# Antibody variants against a KTSC domain-containing protein

The target was a KTSC domain-containing protein from Colwelliaceae, possibly a single domain of it. Its binding site spanned strands and adjoining loops, mixing basic side chains with hydrophobic patches.

Target sequence: MPKIKIVHDRNTQDYARVRITNETREELLCYVAINGYKIKFRLPPLNSSKWYKATDTRFNSSHFSTWCDYMELYPQYQKKRF

Starting antibody Fv: VH: QVQLQESGPGLVKPSETLSLTCTVSGFSLTFYDAHWVRQAPGKGLEWLGVIYYDGDTDYNTPFTSRLTISVDTSKNQFSLKLSSVTAADTAVYYCAREFLQYFDHWGQGTLVTVSS VL: EIVLTQSPDFQSVTPKEKVTITCRASQSVFDDLHWYQQKPDQSPKLLIKHATTLQSGIPSRFSGSGSGTDFTLTINSLEAEDAATYYCQQTGSQPPTFGQGTKLEIK

Here is the predicted structure of the unmutated complex.
Amino acid sequence: MPKIKIVHDRNTQDYARVRITNETREELLCYVAINGYKIKFRLPPLNSSKWYKATDTRFNSSHFSTWCDYMELYPQYQKKRF
Amino acid sequence: QVQLQESGPGLVKPSETLSLTCTVSGFSLTFYDAHWVRQAPGKGLEWLGVIYYDGDTDYNTPFTSRLTISVDTSKNQFSLKLSSVTAADTAVYYCAREFLQYFDHWGQGTLVTVSS
Amino acid sequence: EIVLTQSPDFQSVTPKEKVTITCRASQSVFDDLHWYQQKPDQSPKLLIKHATTLQSGIPSRFSGSGSGTDFTLTINSLEAEDAATYYCQQTGSQPPTFGQGTKLEIK
Repeated sequence: MPKIKIVHDRNTQDYARVRITNETREELLCYVAINGYKIKFRLPPLNSSKWYKATDTRFNSSHFSTWCDYMELYPQYQKKRF
Repeated sequence: QVQLQESGPGLVKPSETLSLTCTVSGFSLTFYDAHWVRQAPGKGLEWLGVIYYDGDTDYNTPFTSRLTISVDTSKNQFSLKLSSVTAADTAVYYCAREFLQYFDHWGQGTLVTVSS
Repeated sequence: EIVLTQSPDFQSVTPKEKVTITCRASQSVFDDLHWYQQKPDQSPKLLIKHATTLQSGIPSRFSGSGSGTDFTLTINSLEAEDAATYYCQQTGSQPPTFGQGTKLEIK
């Protein structure tokens, strides 16, 4: 598992949000999922994603599913735009 | 060597648009998030917004109707436009690079005065 | 929005003395709290990242402590060049916010 840092908050409209920081020197392939909705994205080395928002105000930080792995293990996605 | 430099007019008339550019070197805006922060004379630091490495933006709530941040990755520049300015927008404007959540490099700052 | 309240607002300090500046967050920011130094007519300069980690090139007389809501910046033996305004910043919640600043003067 790559070293990542995950932070959560709520915006002013009371939607839960999540942000992932890549603490490795390698590009990661990540996803964030909540309630069946899944967004994949690239995460450059030593950098942070934007804040990903829940679809409904009923959700909290525990409802997010997050995953990251080294992009080099997924050559099918290395040139793909997300 | 990481460097950021703000540029733009130092004087803007009320009701007009404040427009600034940050030119960066030593890193790519396609890999790093970049921020605008301002400081009114004698006051503290106020975060304005961010442009993320993927081109998306986020703005501080009071500025959402007036602020646009954009990027030209081919020139390694990102820009700020703040419309309908008043004297309250007089400040030193800084651009900054985000690294592991903290702002590790800042531009030198540019004073923008809003005056008739 | 997370409000950061620094204490004191202003302090006049004799060289070689220990200085303590506090930053209190209105909600937990865990360790996502950073300290910056700003000298007159200069941009902010990062001192401490993630509450406790000294930035490369910063003198070891600077240190940071705390987690959650209560954070402290310490200058162990104050030097004349440390006269500046110090800001805490949180990045644990959007928007990132800064404390109101603490101005240090040297006697």

Numbering runs sequentially along each chain, and antibody residues are marked heavy or light. All structures and outcomes were predictions about the interface, and none was checked by experiment. Each variant was built on and compared with the working design, the best up to that point.

## Heavy E98F and L100H

Heavy Glu98 formed a salt bridge with target Arg19, and heavy Leu100 rested against target Glu23 and Leu46. Changed to phenylalanine and histidine, they gave a variant that scored far below the starting design. It could not be placed reliably on the target. Losing either the charge pair or the nonpolar contact may have been responsible.

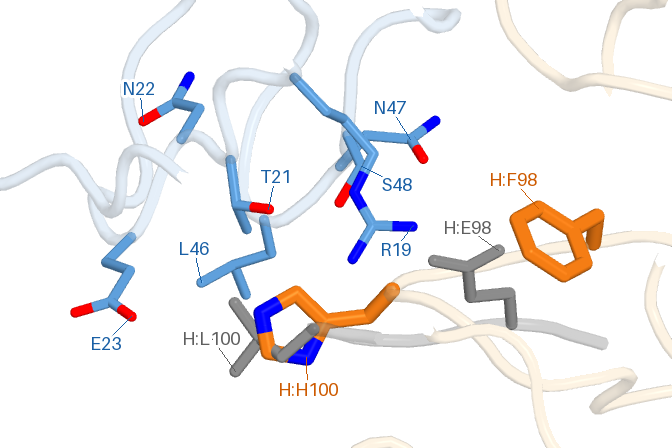
Heavy E98F and L100H, with old side chains in gray, new ones in orange, and target residues including Arg19, Glu23 and Leu46 in blue. In every panel, a dashed line is a polar contact in that particular model; the discussion ignores those that don't recur across predictions.

## Light G92P

Proline replaced light Gly92, which only grazed target Val7, His8, Asp9 and Trp51. The variant scored far below the working design, with no dependable binding mode. Proline restricts the backbone, so it may have distorted CDR-L3.

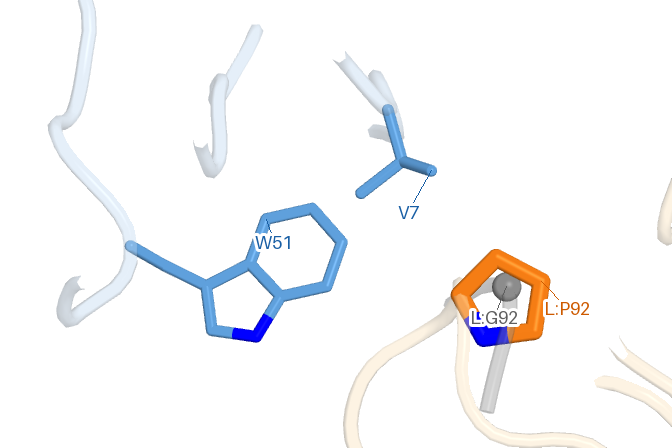
Light G92P, overlaid on the earlier design's pose, near target Val7 and Trp51.

## Heavy Q101T

Heavy Gln101, hydrogen-bonded to target Thr21, was shortened to threonine. This scored above the working design and was carried forward.

The threonine made only glancing contact with target Arg19, Thr21 and Ser48, but Arg19 changed partners. It left heavy Asp33 and Glu98 for a salt bridge with light Asp32 and a hydrogen bond to the backbone of light Thr91. The smaller side chain probably helped by allowing this rearrangement.

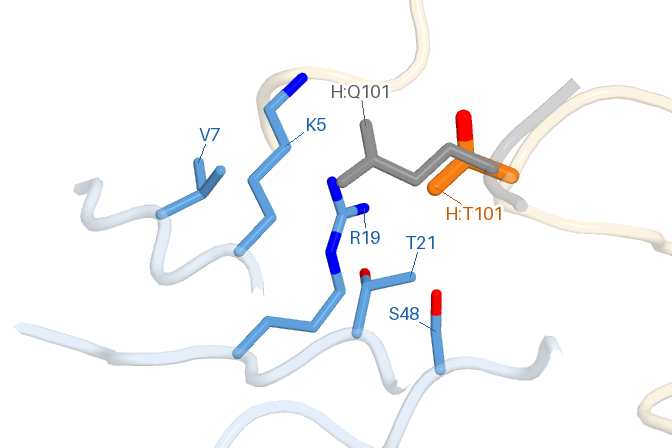
Heavy Q101T with target Arg19, Thr21 and Ser48.

## Heavy D54A

Alanine replaced heavy Asp54, a salt-bridge partner of target Lys50. The variant scored about level with the working design and was not kept. Alanine made no lasting contact, but heavy Asp56 also paired with that lysine and may have sufficed.

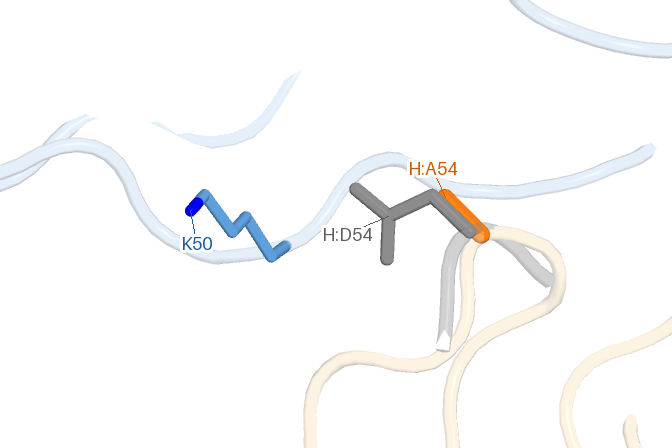
Heavy D54A beside target Lys50.

## Light D31N

Light Asp31, which formed a salt bridge with target Lys5, became asparagine. Scoring above the working design, this variant took its place.

The neutral amide hydrogen-bonded to target Lys5, while light Gln94 lost its hydrogen bond to target Trp51. With light Asp32 already pairing with the lysine, a second charge may have been unnecessary, though the contacts did not clearly explain the gain.

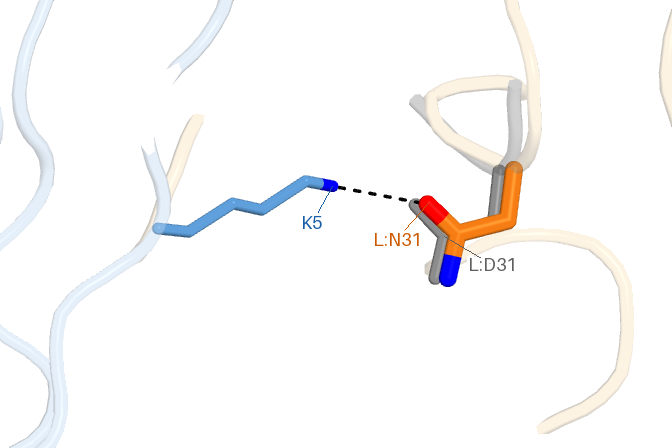
Light D31N beside target Lys5.

## Heavy D33G and Y53D

Glycine replaced heavy Asp33, by now just brushing target Asn47 and Ser48. Aspartate replaced heavy Tyr53, which lay against target Arg42, Leu43 and Pro44 and hydrogen-bonded to the Arg42 backbone. The pair scored far below the working design and gave no trustworthy complex. Losing the ring's broad contact was a plausible cause, although glycine may also have loosened CDR-H1.

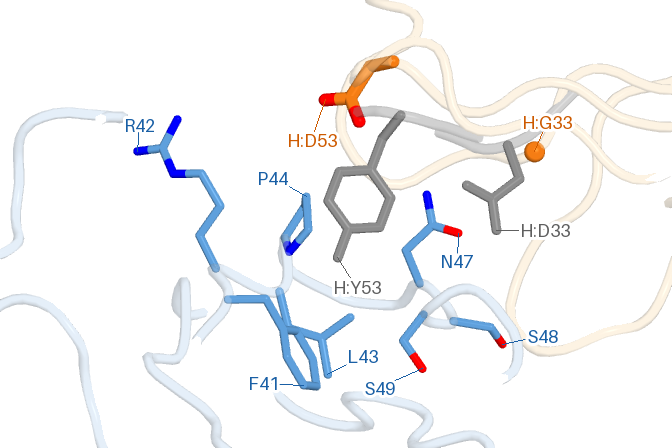
Heavy D33G and Y53D, overlaid on the earlier design's pose, near target Arg42, Leu43, Pro44, Asn47 and Ser48.

## Light Q94M

Light Gln94 leaned on target Trp51 and hydrogen-bonded through its backbone to target Asp9 and Arg17. With methionine there, the variant scored below the working design.

Those contacts survived, and methionine added packing against target Arg17, so the contacts did not account for the drop. A polar amide may suit these partly charged surroundings better.

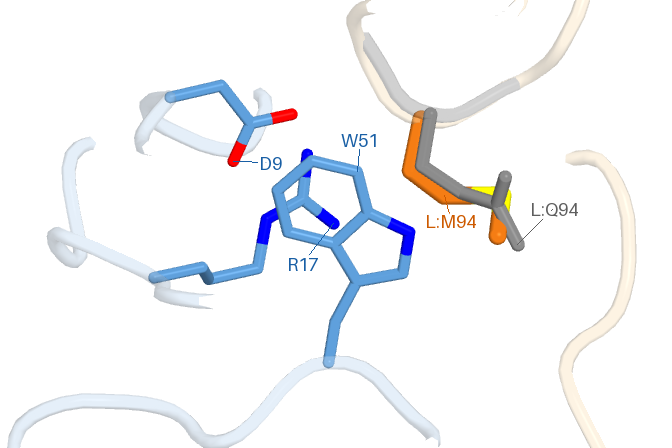
Light Q94M with target Asp9, Arg17 and Trp51.

## Heavy D33Y and light D32Y

Tyrosines replaced heavy Asp33, in faint contact with target Asn47 and Ser48, and light Asp32, which bridged target Lys5 and Arg19. The result scored far below the working design.

Heavy Tyr33 met target Asn47 and hydrogen-bonded to the Ser48 backbone, while light Tyr32 lay against target Val7 without either salt bridge. Light Gln94 regained its bond to target Trp51, but heavy Tyr52, heavy Tyr53 and light Asn31 lost contacts with target Ser49, Leu43 and Lys5, respectively. The new packing probably could not offset these losses, though neither edit was tested alone.

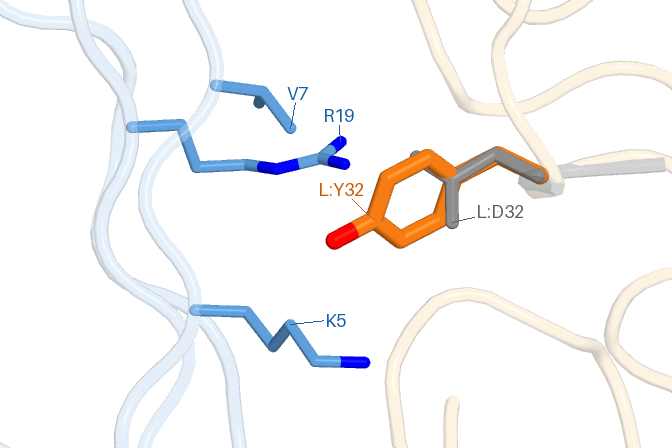
Light D32Y with target Lys5, Val7 and Arg19.

## Light D32W

Light Asp32, the partner of target Lys5 and Arg19, was changed on its own to tryptophan. The variant scored far below the working design, and its position on the target was uncertain. Together with the tyrosine result, this suggested that the two basic residues favored a small acid over a bulky ring.

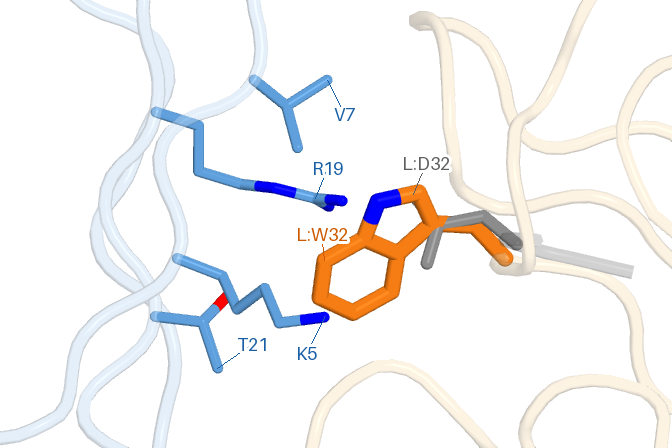
Light D32W with target Lys5, Val7, Arg19 and Thr21.

## Heavy D33A and L100D

Alanine replaced heavy Asp33, at the fringe of target Asn47 and Ser48, and aspartate replaced heavy Leu100, which touched target Glu23 and Leu46. This combination scored far below the working design. No convincing complex emerged. A carboxylate would likely suit that acidic and hydrophobic pair poorly, but every variant lacking heavy Asp33 also fared badly, so the cause stayed ambiguous.

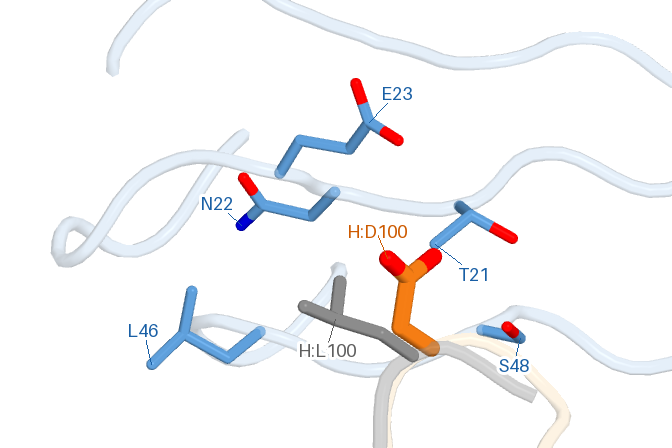
Heavy L100D near target Glu23 and Leu46.

## Light H50Y and Q94W

Light His50, which scarcely reached target Lys5, became tyrosine. Light Gln94, in contact with target Asp9, Arg17 and Trp51, became tryptophan. Together they scored far below the working design and left the binding mode unresolved. Tryptophan may have crowded the CDR-L3 backbone hydrogen bonds, though the tyrosine could have contributed.

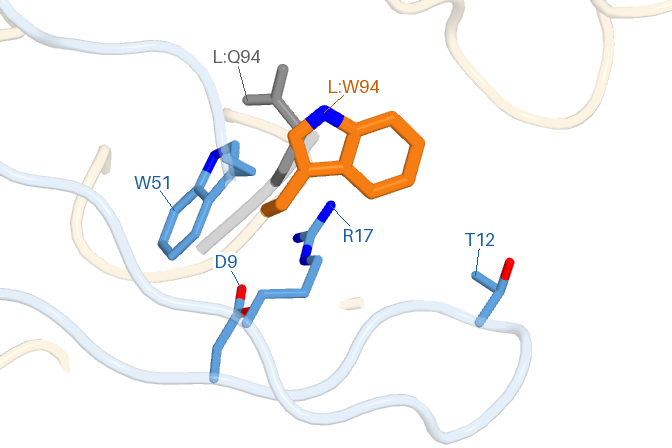
Light Q94W with target Asp9, Thr12, Arg17 and Trp51.

## Heavy F31Y and Y52E

Tyrosine replaced heavy Phe31, which covered target Pro44 and bonded through its backbone to target Asn47. Glutamate replaced heavy Tyr52, which lay along target Ser49 and Lys50. The variant scored far below the working design and had no reliable placement. Removing the ring at heavy position 52 was the more drastic change and perhaps the costlier.

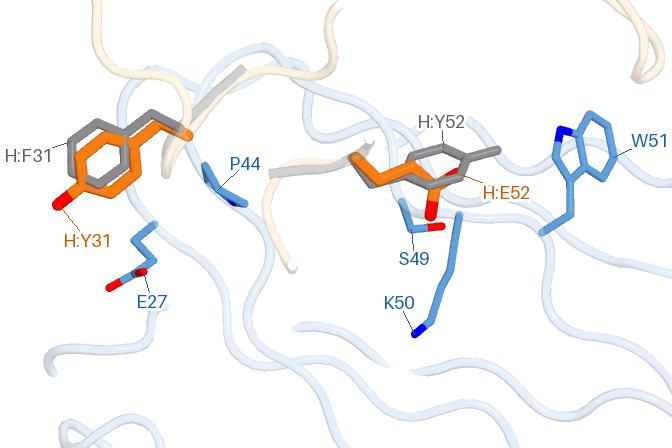
Heavy F31Y and Y52E, overlaid on the earlier design's pose, near target Pro44, Ser49 and Lys50.

## Heavy F31N and F99L

Heavy Phe31, whose ring sat on target Pro44, became asparagine, and heavy Phe99, against target Leu46, became leucine. The pair scored above the working design, and both edits were kept.

Heavy Asn31 gave up the proline contact, hydrogen-bonded to target Arg42 and retained the backbone bond to target Asn47. Heavy Leu99 still met target Leu46, and light Gln94 recovered its hydrogen bond to target Trp51. The smaller side chains may have let the loops settle better, but neither edit could be credited alone.

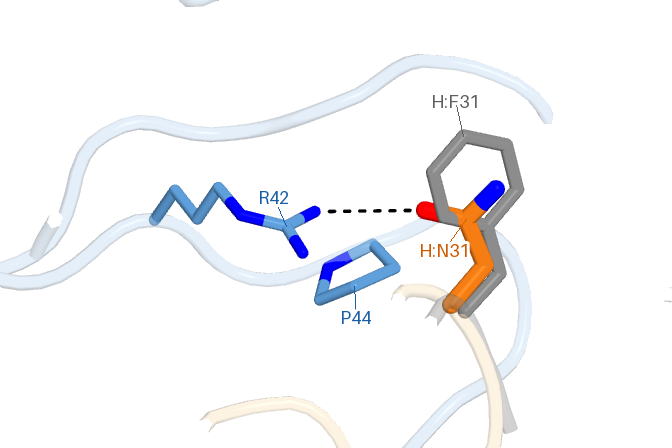
Heavy F31N with target Arg42 and Pro44.

## Heavy N31S and L99M

Serine replaced heavy Asn31, bonded to target Arg42 and Asn47, and methionine replaced heavy Leu99 against target Leu46. The variant scored about the same as the working design, which stayed in place.

Serine kept only the backbone bond to target Asn47, and methionine preserved the leucine contact. The side-chain bond to target Arg42 therefore seemed dispensable, unless methionine compensated for it.

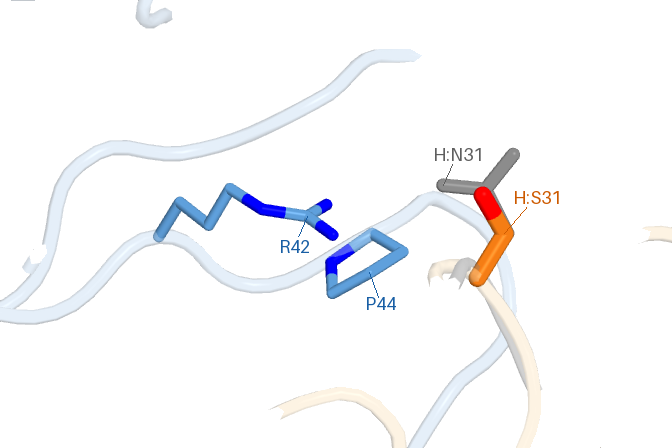
Heavy N31S with target Arg42 and Pro44.

## Heavy T30V and Y52L

Heavy Thr30, whose backbone hydrogen-bonded to target Arg42, became valine, and heavy Tyr52, against target Ser49 and Lys50, became leucine. These edits scored far below the working design, with no credible arrangement on the target. Leucine may have been a poor substitute for the flat ring, although heavy Tyr52 was never changed alone.

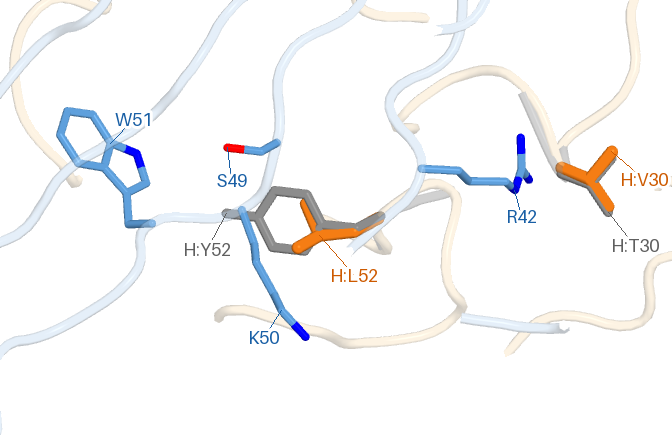
Heavy T30V and Y52L, overlaid on the earlier design's pose, near target Arg42, Ser49, Lys50 and Trp51.

## The design with heavy F31N, F99L, Q101T and light D31N

The best design carried these four edits. It scored far above the start, and its interface was predicted with confidence.

Final sequence: VH: QVQLQESGPGLVKPSETLSLTCTVSGFSLTNYDAHWVRQAPGKGLEWLGVIYYDGDTDYNTPFTSRLTISVDTSKNQFSLKLSSVTAADTAVYYCARELLTYFDHWGQGTLVTVSS VL: EIVLTQSPDFQSVTPKEKVTITCRASQSVFNDLHWYQQKPDQSPKLLIKHATTLQSGIPSRFSGSGSGTDFTLTINSLEAEDAATYYCQQTGSQPPTFGQGTKLEIK

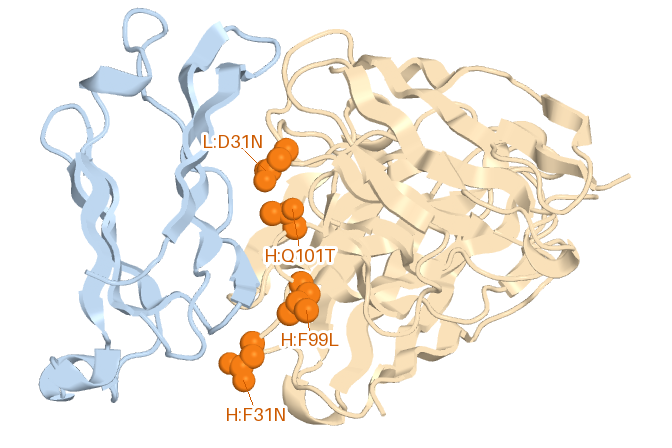
The whole final complex, with the target in pale blue, the antibody in pale orange and side chains that differ from the start as orange spheres.

## What the predictions favored

On the light chain, the predictions favored a small acid at position 32 to pair with target Lys5 and Arg19, and a neutral amide beside it at 31. In CDR-L3, glycine was preferred to proline at 92, and glutamine to methionine at 94, where the loop met target Asp9, Arg17 and Trp51.

On the heavy chain, Tyr52 and Tyr53 carried the packing against target Ser49, Lys50 and Arg42 through Pro44, with heavy Asp56 supplying a charge partner for the lysine. Nonpolar side chains at heavy 99 and 100 covered target Leu46, a compact threonine suited heavy 101, and small polar residues fitted heavy 31. The acid at heavy 54 appeared optional.

The clearest things to avoid were a bulky aromatic at light 32 and proline at light 92. Replacing heavy Asp33, Tyr52, Tyr53, Glu98 or Leu100 also looked risky for predicted binding, though that evidence came only from paired edits.